Student: What is the starting design, and how does it sit on its target?

The target is type III pantothenate kinase from Tannerella serpentiformis: MNLILDQGNTATKIVLVDRGEAVYSAACSRLTSEELAALIDRYRPECGIIASVAEPDPAWLPLLRRRLRRFLSLNDDPTIRLPITLGYRTPETLGRDRIAAAVGAWTLRPEVPLLIIDAGTAITYDVVLPPGHFVGGNISPGLTTRFRALHDYTRRLPLISERDEVPDLGVTTEEAILSGVVRGIVYEMNGYIETMHTKHPHAAVFLTGGHAPYFDRRLKCRTFASENLVWLGLNRIIEYNEDK

The starting binder is a 76-residue minibinder: SIVRLIRALFKFAEQSEYGLRLREELEPDGTTIFYFRSDGGDEIILRVRNSRSYEIEANNEELKAELEAVLEEVRR

Structure prediction before any mutation:
Amino acid sequence: MNLILDQGNTATKIVLVDRGEAVYSAACSRLTSEELAALIDRYRPECGIIASVAEPDPAWLPLLRRRLRRFLSLNDDPTIRLPITLGYRTPETLGRDRIAAAVGAWTLRPEVPLLIIDAGTAITYDVVLPPGHFVGGNISPGLTTRFRALHDYTRRLPLISERDEVPDLGVTTEEAILSGVVRGIVYEMNGYIETMHTKHPHAAVFLTGGHAPYFDRRLKCRTFASENLVWLGLNRIIEYNEDK
Amino acid sequence: SIVRLIRALFKFAEQSEYGLRLREELEPDGTTIFYFRSDGGDEIILRVRNSRSYEIEANNEELKAELEAVLEEVRR
Repeated sequence: MNLILDQGNTATKIVLVDRGEAVYSAACSRLTSEELAALIDRYRPECGIIASVAEPDPAWLPLLRRRLRRFLSLNDDPTIRLPITLGYRTPETLGRDRIAAAVGAWTLRPEVPLLIIDAGTAITYDVVLPPGHFVGGNISPGLTTRFRALHDYTRRLPLISERDEVPDLGVTTEEAILSGVVRGIVYEMNGYIETMHTKHPHAAVFLTGGHAPYFDRRLKCRTFASENLVWLGLNRIIEYNEDK
Repeated sequence: SIVRLIRALFKFAEQSEYGLRLREELEPDGTTIFYFRSDGGDEIILRVRNSRSYEIEANNEELKAELEAVLEEVRR
């Protein structure tokens, strides 16, 4: 039994994995040490891993290190071996969620070039090439971040949220913001996909993150829209460090 | 394992004559839901629970039968 913690900007995802299969999943905006201890008492995981977009919650680390037979922090443990290599010149700055998603995608499709799009607070565009080389990636503002930036950095633009119906051309200020932001992201995503397929015609495209369902139905190309990349990647890292 | 299943489902979707898109979700009890959709209006919902049990809802019986064959092969 493995305990998987993916600490994001707005929520922590928790997955309990038994012999490669999820048996529990939750997303918590405010995970407490008491709730975490209750899950450990209920499921009795032997091993665990955490990845955080910033720093692991310091209240959790003593509990995890005490209660688990083996605990890995992707943020803090420099001896963790990865089933991919990192081409990033500053690997210490590479988001741990991006590493985990790349491992997950590579685990699912280990023989083809990969483009990994994470549509979250930021949008990330990461490339993995055979035989498991993370080449690098780009970061742009996510959907909600773009709406907020237009509101926060101008005097008159209202704060809006995405809608299902998006016009080709706005005839109100709210429609102009909606169409400009949503269609701008779609053009950007399609551009990365087209560029990737020009260089690597057989590349697989993964789409993940909180806005993945929203953009999946708006893209021209088939993507593999998955909520599971990060936890699959983190679980693979546990297994990879046990295979020695 | 779920990795073997997901790999098989990717191949199924990619090789299909219907041009299937694949999306997946994870439910709180650990059930994984796979959504297959074609531009022609074909839809499959596959619910996988605890490696050995699944439910398929589909509006195309040929696709359903093809997916069942894939699932049987993975479970050997």

Tutor: All structures and binding outcomes here are computed predictions, not measurements. The binder's first helix lies against target T107, L108, R109 and F224. Its first strand pairs with the target's backbone at A225, and its loops reach target E21, S25 and R222.

Student: Should the first trial, E25G, bind worse than the starting design, our running best?

Tutor: Yes, it is predicted to bind worse. Binder E25, in the first strand, rests against target E227 despite their like charges. Glycine removes that repulsion but also most of the contact, and its flexibility may loosen the strand.

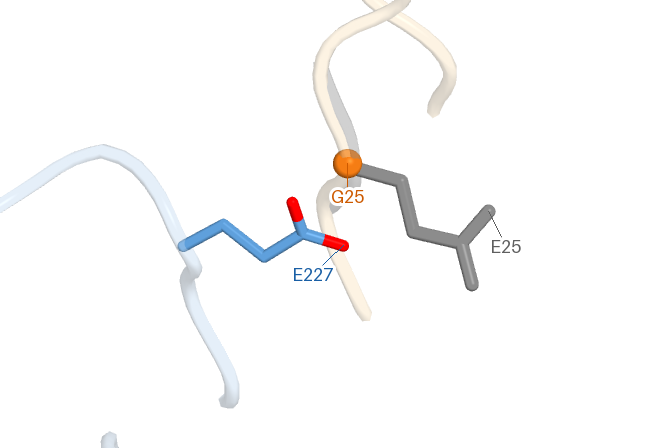
E25G beside target E227, with the old side chain gray, the new one orange and target residues blue. Only one of the repeated predictions is pictured each time, with dashes for its possible hydrogen bonds; only those that persist from model to model count as bonds in the text.

Student: Is the target expected to be bound less tightly after E27M?

Tutor: No, about equally tightly. Either side chain at this first-strand position only grazes target S25. Binder A13 loses its backbone hydrogen bond to target R222, at no apparent cost.

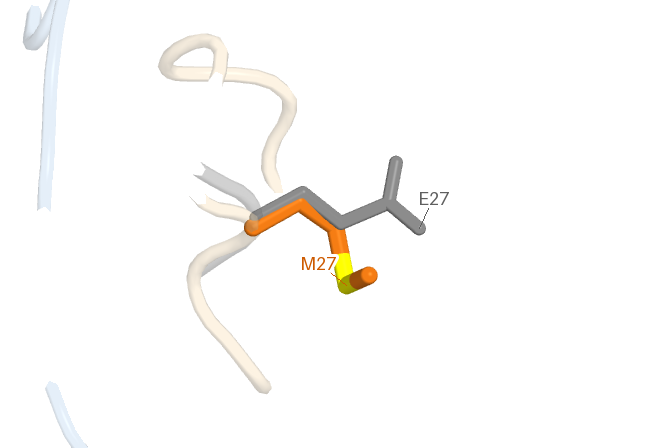
E27M, with no target residue close enough to draw.

Student: Is E27N a predicted improvement or regression?

Tutor: A regression. Asparagine also just brushes target S25, so the contacts do not explain it. It may suit a strand less well than glutamate or methionine.

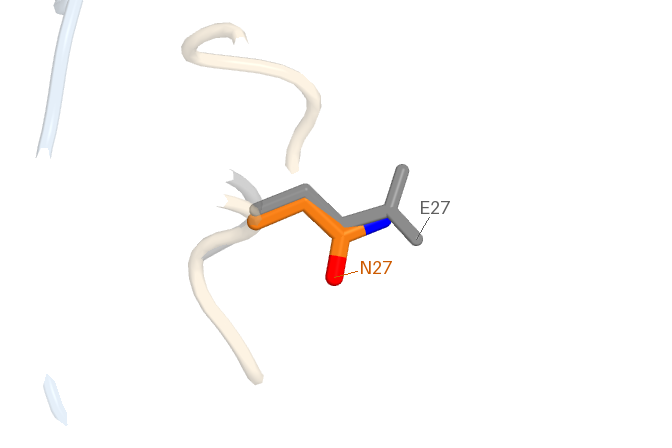
E27N, with no target residue near enough to show.

Student: Do A13V, R21W and L22V together give better predicted affinity?

Tutor: No, about equal affinity. In the binder's helix, V13 loses alanine's bond to target R222. In its strand, W21 still touches R222 but gives up arginine's hydrogen bonds to the target backbone at L219, K220 and C221, while V22 retains leucine's contacts. A new salt bridge from binder R23 to target D216 may offset the losses.

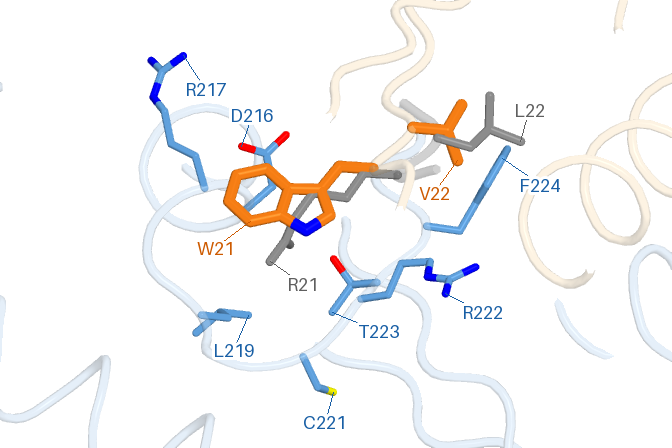
R21W and L22V near target D216, L219, C221, R222 and F224.

Student: Tell me what T32D does to predicted affinity.

Tutor: It leaves it about unchanged. In the binder's second strand, aspartate turns threonine's faint contact with target N228 into a hydrogen bond, which may only repay the cost of shedding water.

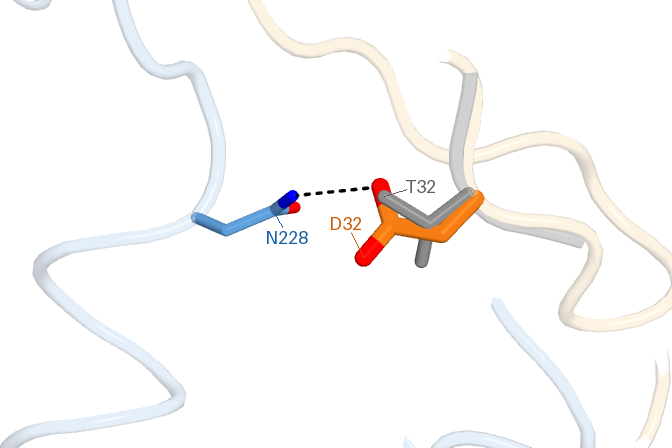
T32D beside target N228.

Student: Should A13R be considered a predicted downgrade?

Tutor: No, an upgrade, and it becomes the running best. Alanine's backbone bond to target R222 gives way to a hydrogen bond from arginine to the backbone of target T223. That longer reach plausibly explains the gain, although binder R7 loses contact with target L108, and binder R21 its bond to target K220.

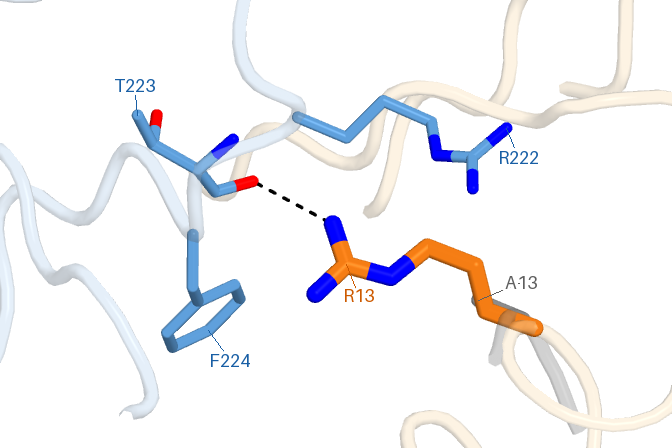
A13R near target R222, T223 and F224.

Student: With A13R carried forward, should K11D bind worse?

Tutor: No, it is predicted to bind about the same. The binder's helical K11 has no lasting target contact. Aspartate forms a salt bridge with target R109, but binder E14 loses its own, so the bridge seems merely to change hands. Binder F10 also slips off target L108.

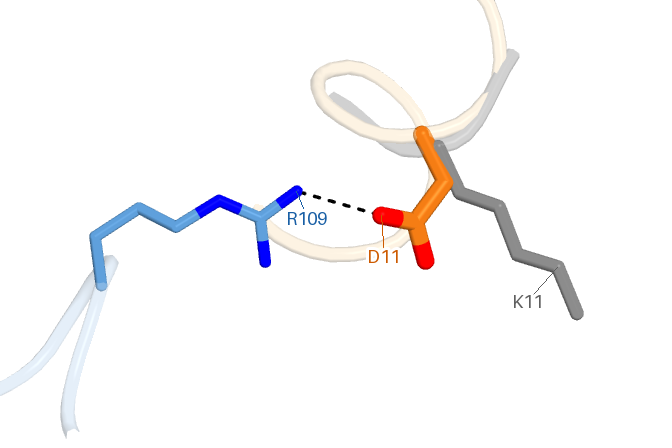
K11D beside target R109.

Student: Is binding expected to be less tight after S1A, P28E and S51V?

Tutor: Yes, far less tight, and the binder cannot be placed reliably. All three are loop positions. Before the edits, binder S1 grazes target R19 and E21, P28 bonds backbone to backbone with target S25, and S51 hydrogen bonds to target E21. Losing proline's rigidity or serine's polarity could matter, but no single edit can be blamed.

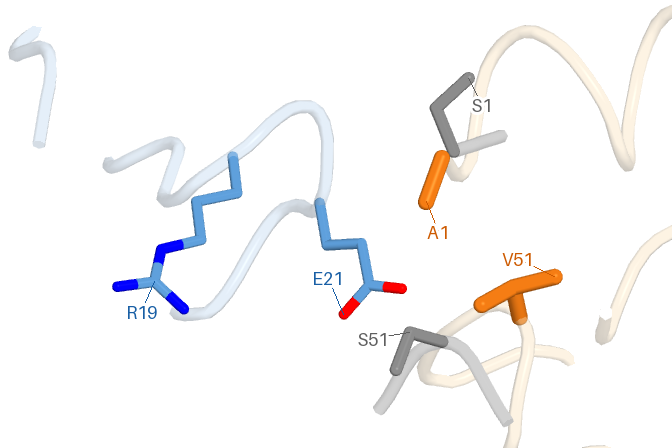
S1A and S51V near target R19 and E21.

Student: Is E24K a predicted improvement or regression?

Tutor: A large regression. Binder E24, in the first strand, hydrogen bonds to target S226 and N228 and pairs with the backbone of target A225 and E227. Lysine keeps the A225 pairing but loses the other bonds, and neighbouring E25 leaves E227. The site seems to want a hydrogen bond acceptor, which lysine's side chain is not.

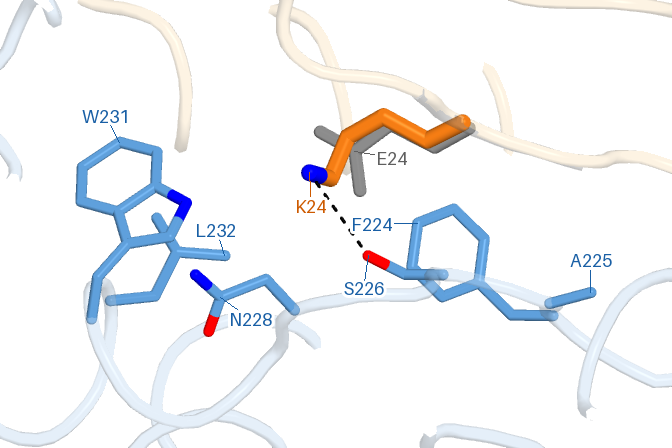
E24K near target F224, A225, S226 and N228.

Student: Do F10Y, L22F and E25R give better predicted affinity?

Tutor: No, poorer affinity. In the binder's helix, Y10 keeps phenylalanine's contacts with target L108, R109, F206 and F224. In its strand, R25 still touches target E227, without the repulsion but with no salt bridge. F22 loses leucine's contact with target F224 and its pairing with A225. Binder I6 and E24 also leave F224, while R13 and E14 reach it. The bulky F22 may displace the strand, though this trial cannot isolate that.

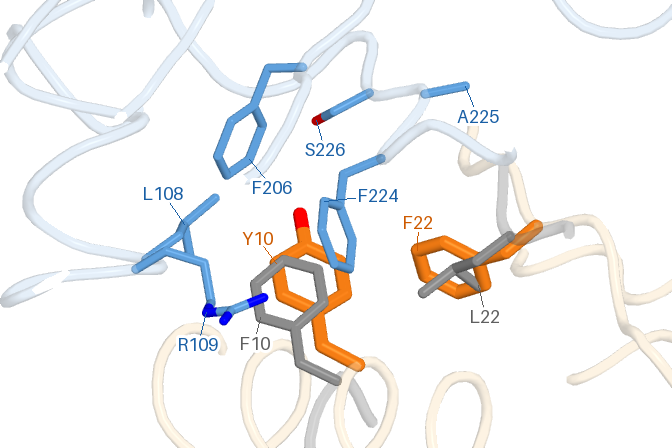
F10Y and L22F near target L108, R109, F206, F224 and A225.

Student: Tell me what V3Y does to predicted affinity.

Tutor: It lowers it. Binder V3, early in the helix, nestles against target T107 and L108. Tyrosine leaves L108 and hydrogen bonds to target N235 and the backbone of L232, while binder E25 loses contact with target E227. The large ring may shift the binder enough to outweigh its new bonds.

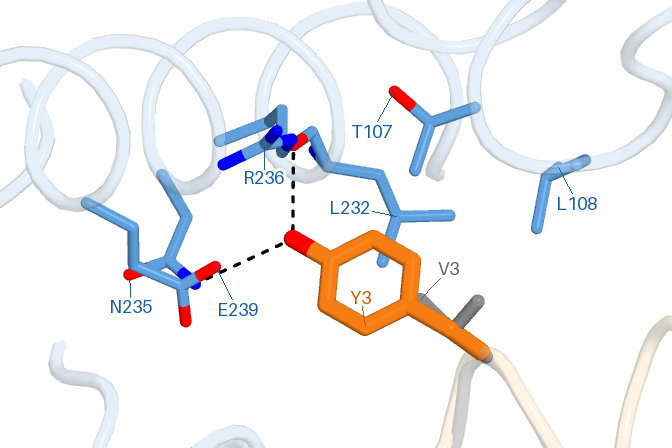
V3Y near target T107, L108, L232 and N235.

Student: Would F10R be a predicted downgrade?

Tutor: Yes, a severe one. Binder F10 lies among target L108, R109, F206 and F224. Arginine makes no lasting contact, and the binder adopts a different pose. A positive charge probably suits neither this largely nonpolar patch nor R109.

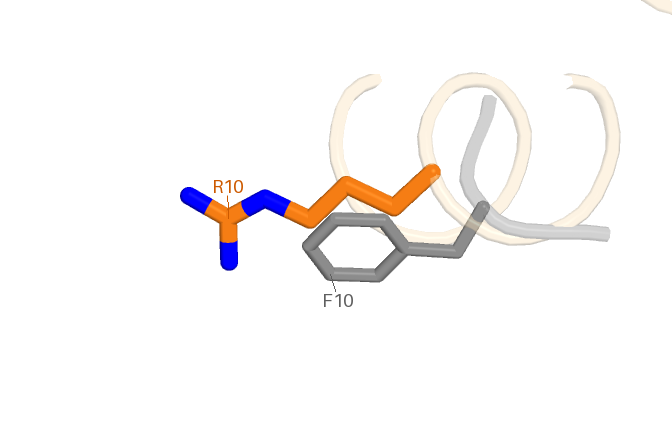
F10R, with the old binder laid onto the new pose and no target residue close enough to draw.

Student: Should a variant with I6T, F10L and E14D bind worse?

Tutor: No, it is predicted to bind better, and becomes the running best. All three lie in the binder's first helix. T6 keeps isoleucine's contacts with target L108 and F224. L10 stays nonpolar, touching target R109 and F224 but no longer L108 or F206. D14 keeps glutamate's salt bridge to target R109 and adds one to R222, and binder L20 gains a backbone bond to R222. The added bridge is a plausible cause, but the credit belongs to the set.

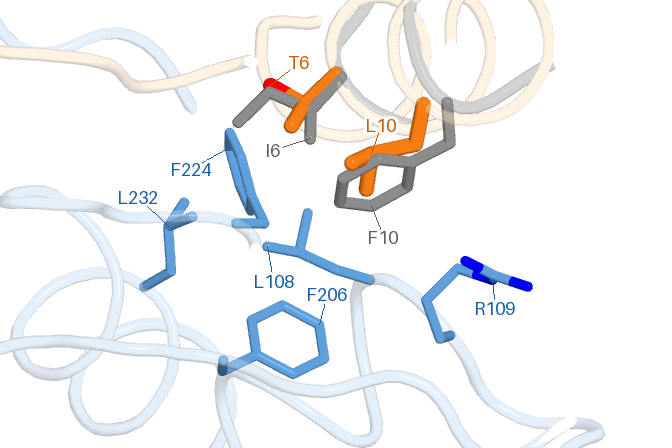
F10L and I6T near target L108, R109, F206 and F224.

Student: With those carried forward, is binding expected to be less tight after I2T?

Tutor: No, about equally tight. At the start of the binder's helix, threonine exchanges isoleucine's backbone bond to target E21 for bonds to the backbone of G20. It keeps contact with target W231 and adds L232, apparently an even trade.

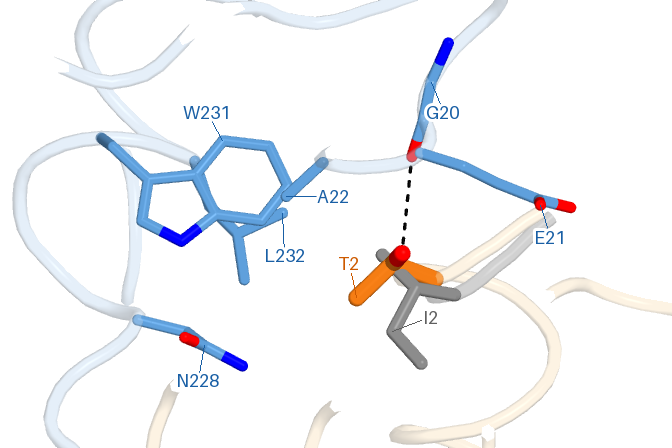
I2T near target G20, E21, W231 and L232.

Student: Are R7F, L20K and E24Q together a predicted improvement or regression?

Tutor: A large regression. In the binder's helix, F7 cannot make arginine's hydrogen bond to the backbone of target T107, and moves from L108 to R109 and P110. In its loop, K20 loses leucine's backbone bond to target R222 and brings a like charge nearby. Binder R21 also trades its bonds to target K220 and C221 for one to R217. Q24 preserves glutamate's contacts, which points to the other edits without clearing it.

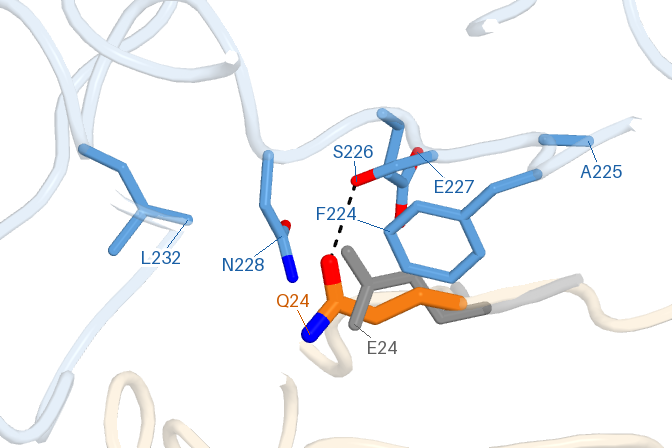
E24Q near target F224, A225, S226, E227 and N228.

Student: Does R4K give better predicted affinity?

Tutor: No, about equal affinity. Neither side chain makes lasting target contact from this helix position, and the charge is conserved.

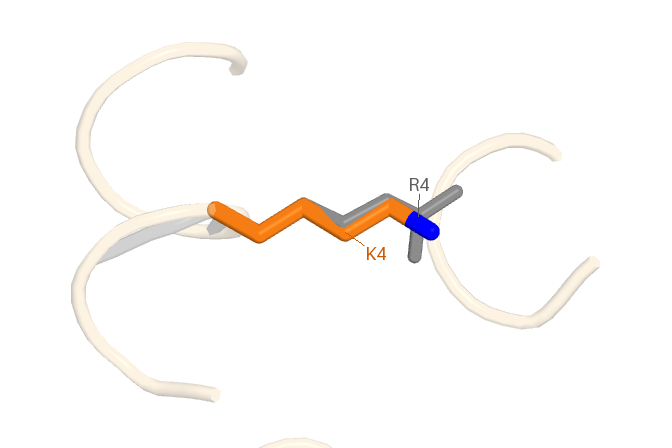
R4K, with no target residue close enough to draw.

Student: Which design is best overall?

Tutor: The one carrying I6T, F10L, A13R and E14D. It is predicted to bind better than the start, with a confidently modelled interface.

Its sequence is: SIVRLTRALLKFRDQSEYGLRLREELEPDGTTIFYFRSDGGDEIILRVRNSRSYEIEANNEELKAELEAVLEEVRR

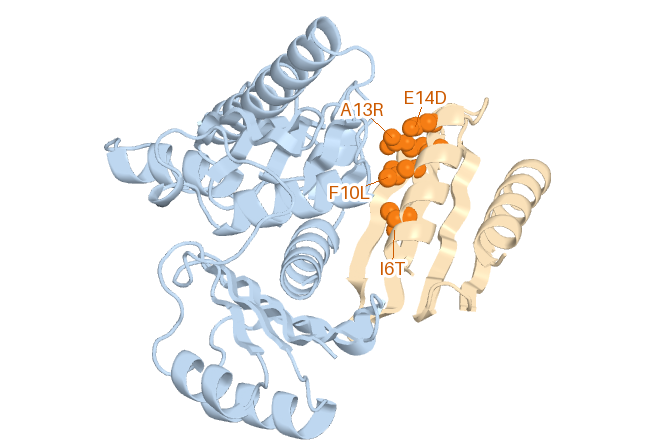
The final complex, with the target pale blue, the binder pale orange and side chains that differ from the start as orange spheres.

Student: What does this target want from a binder?

Tutor: Along the binder's helix, the predictions favor a compact side chain at 3, a nonpolar one at 10 against target F224, and arginine at 13 reaching the backbone of target T223. Less certainly, they favor arginine at 7 and aspartate at 14, the latter between target R109 and R222.

Along the binder's strand, they favor intact backbone pairing, glutamate at 24 to accept hydrogen bonds around target S226 and N228, and probably an aliphatic side chain at 22. Binder positions 2, 4, 11 and 32 tolerate the edits tried.

They disfavor arginine at binder position 10, lysine at 24, tyrosine at 3, glycine at 25 and asparagine at 27. Binder loop positions 1, 20, 28 and 51 deserve caution, since they change only within combinations predicted to bind far worse.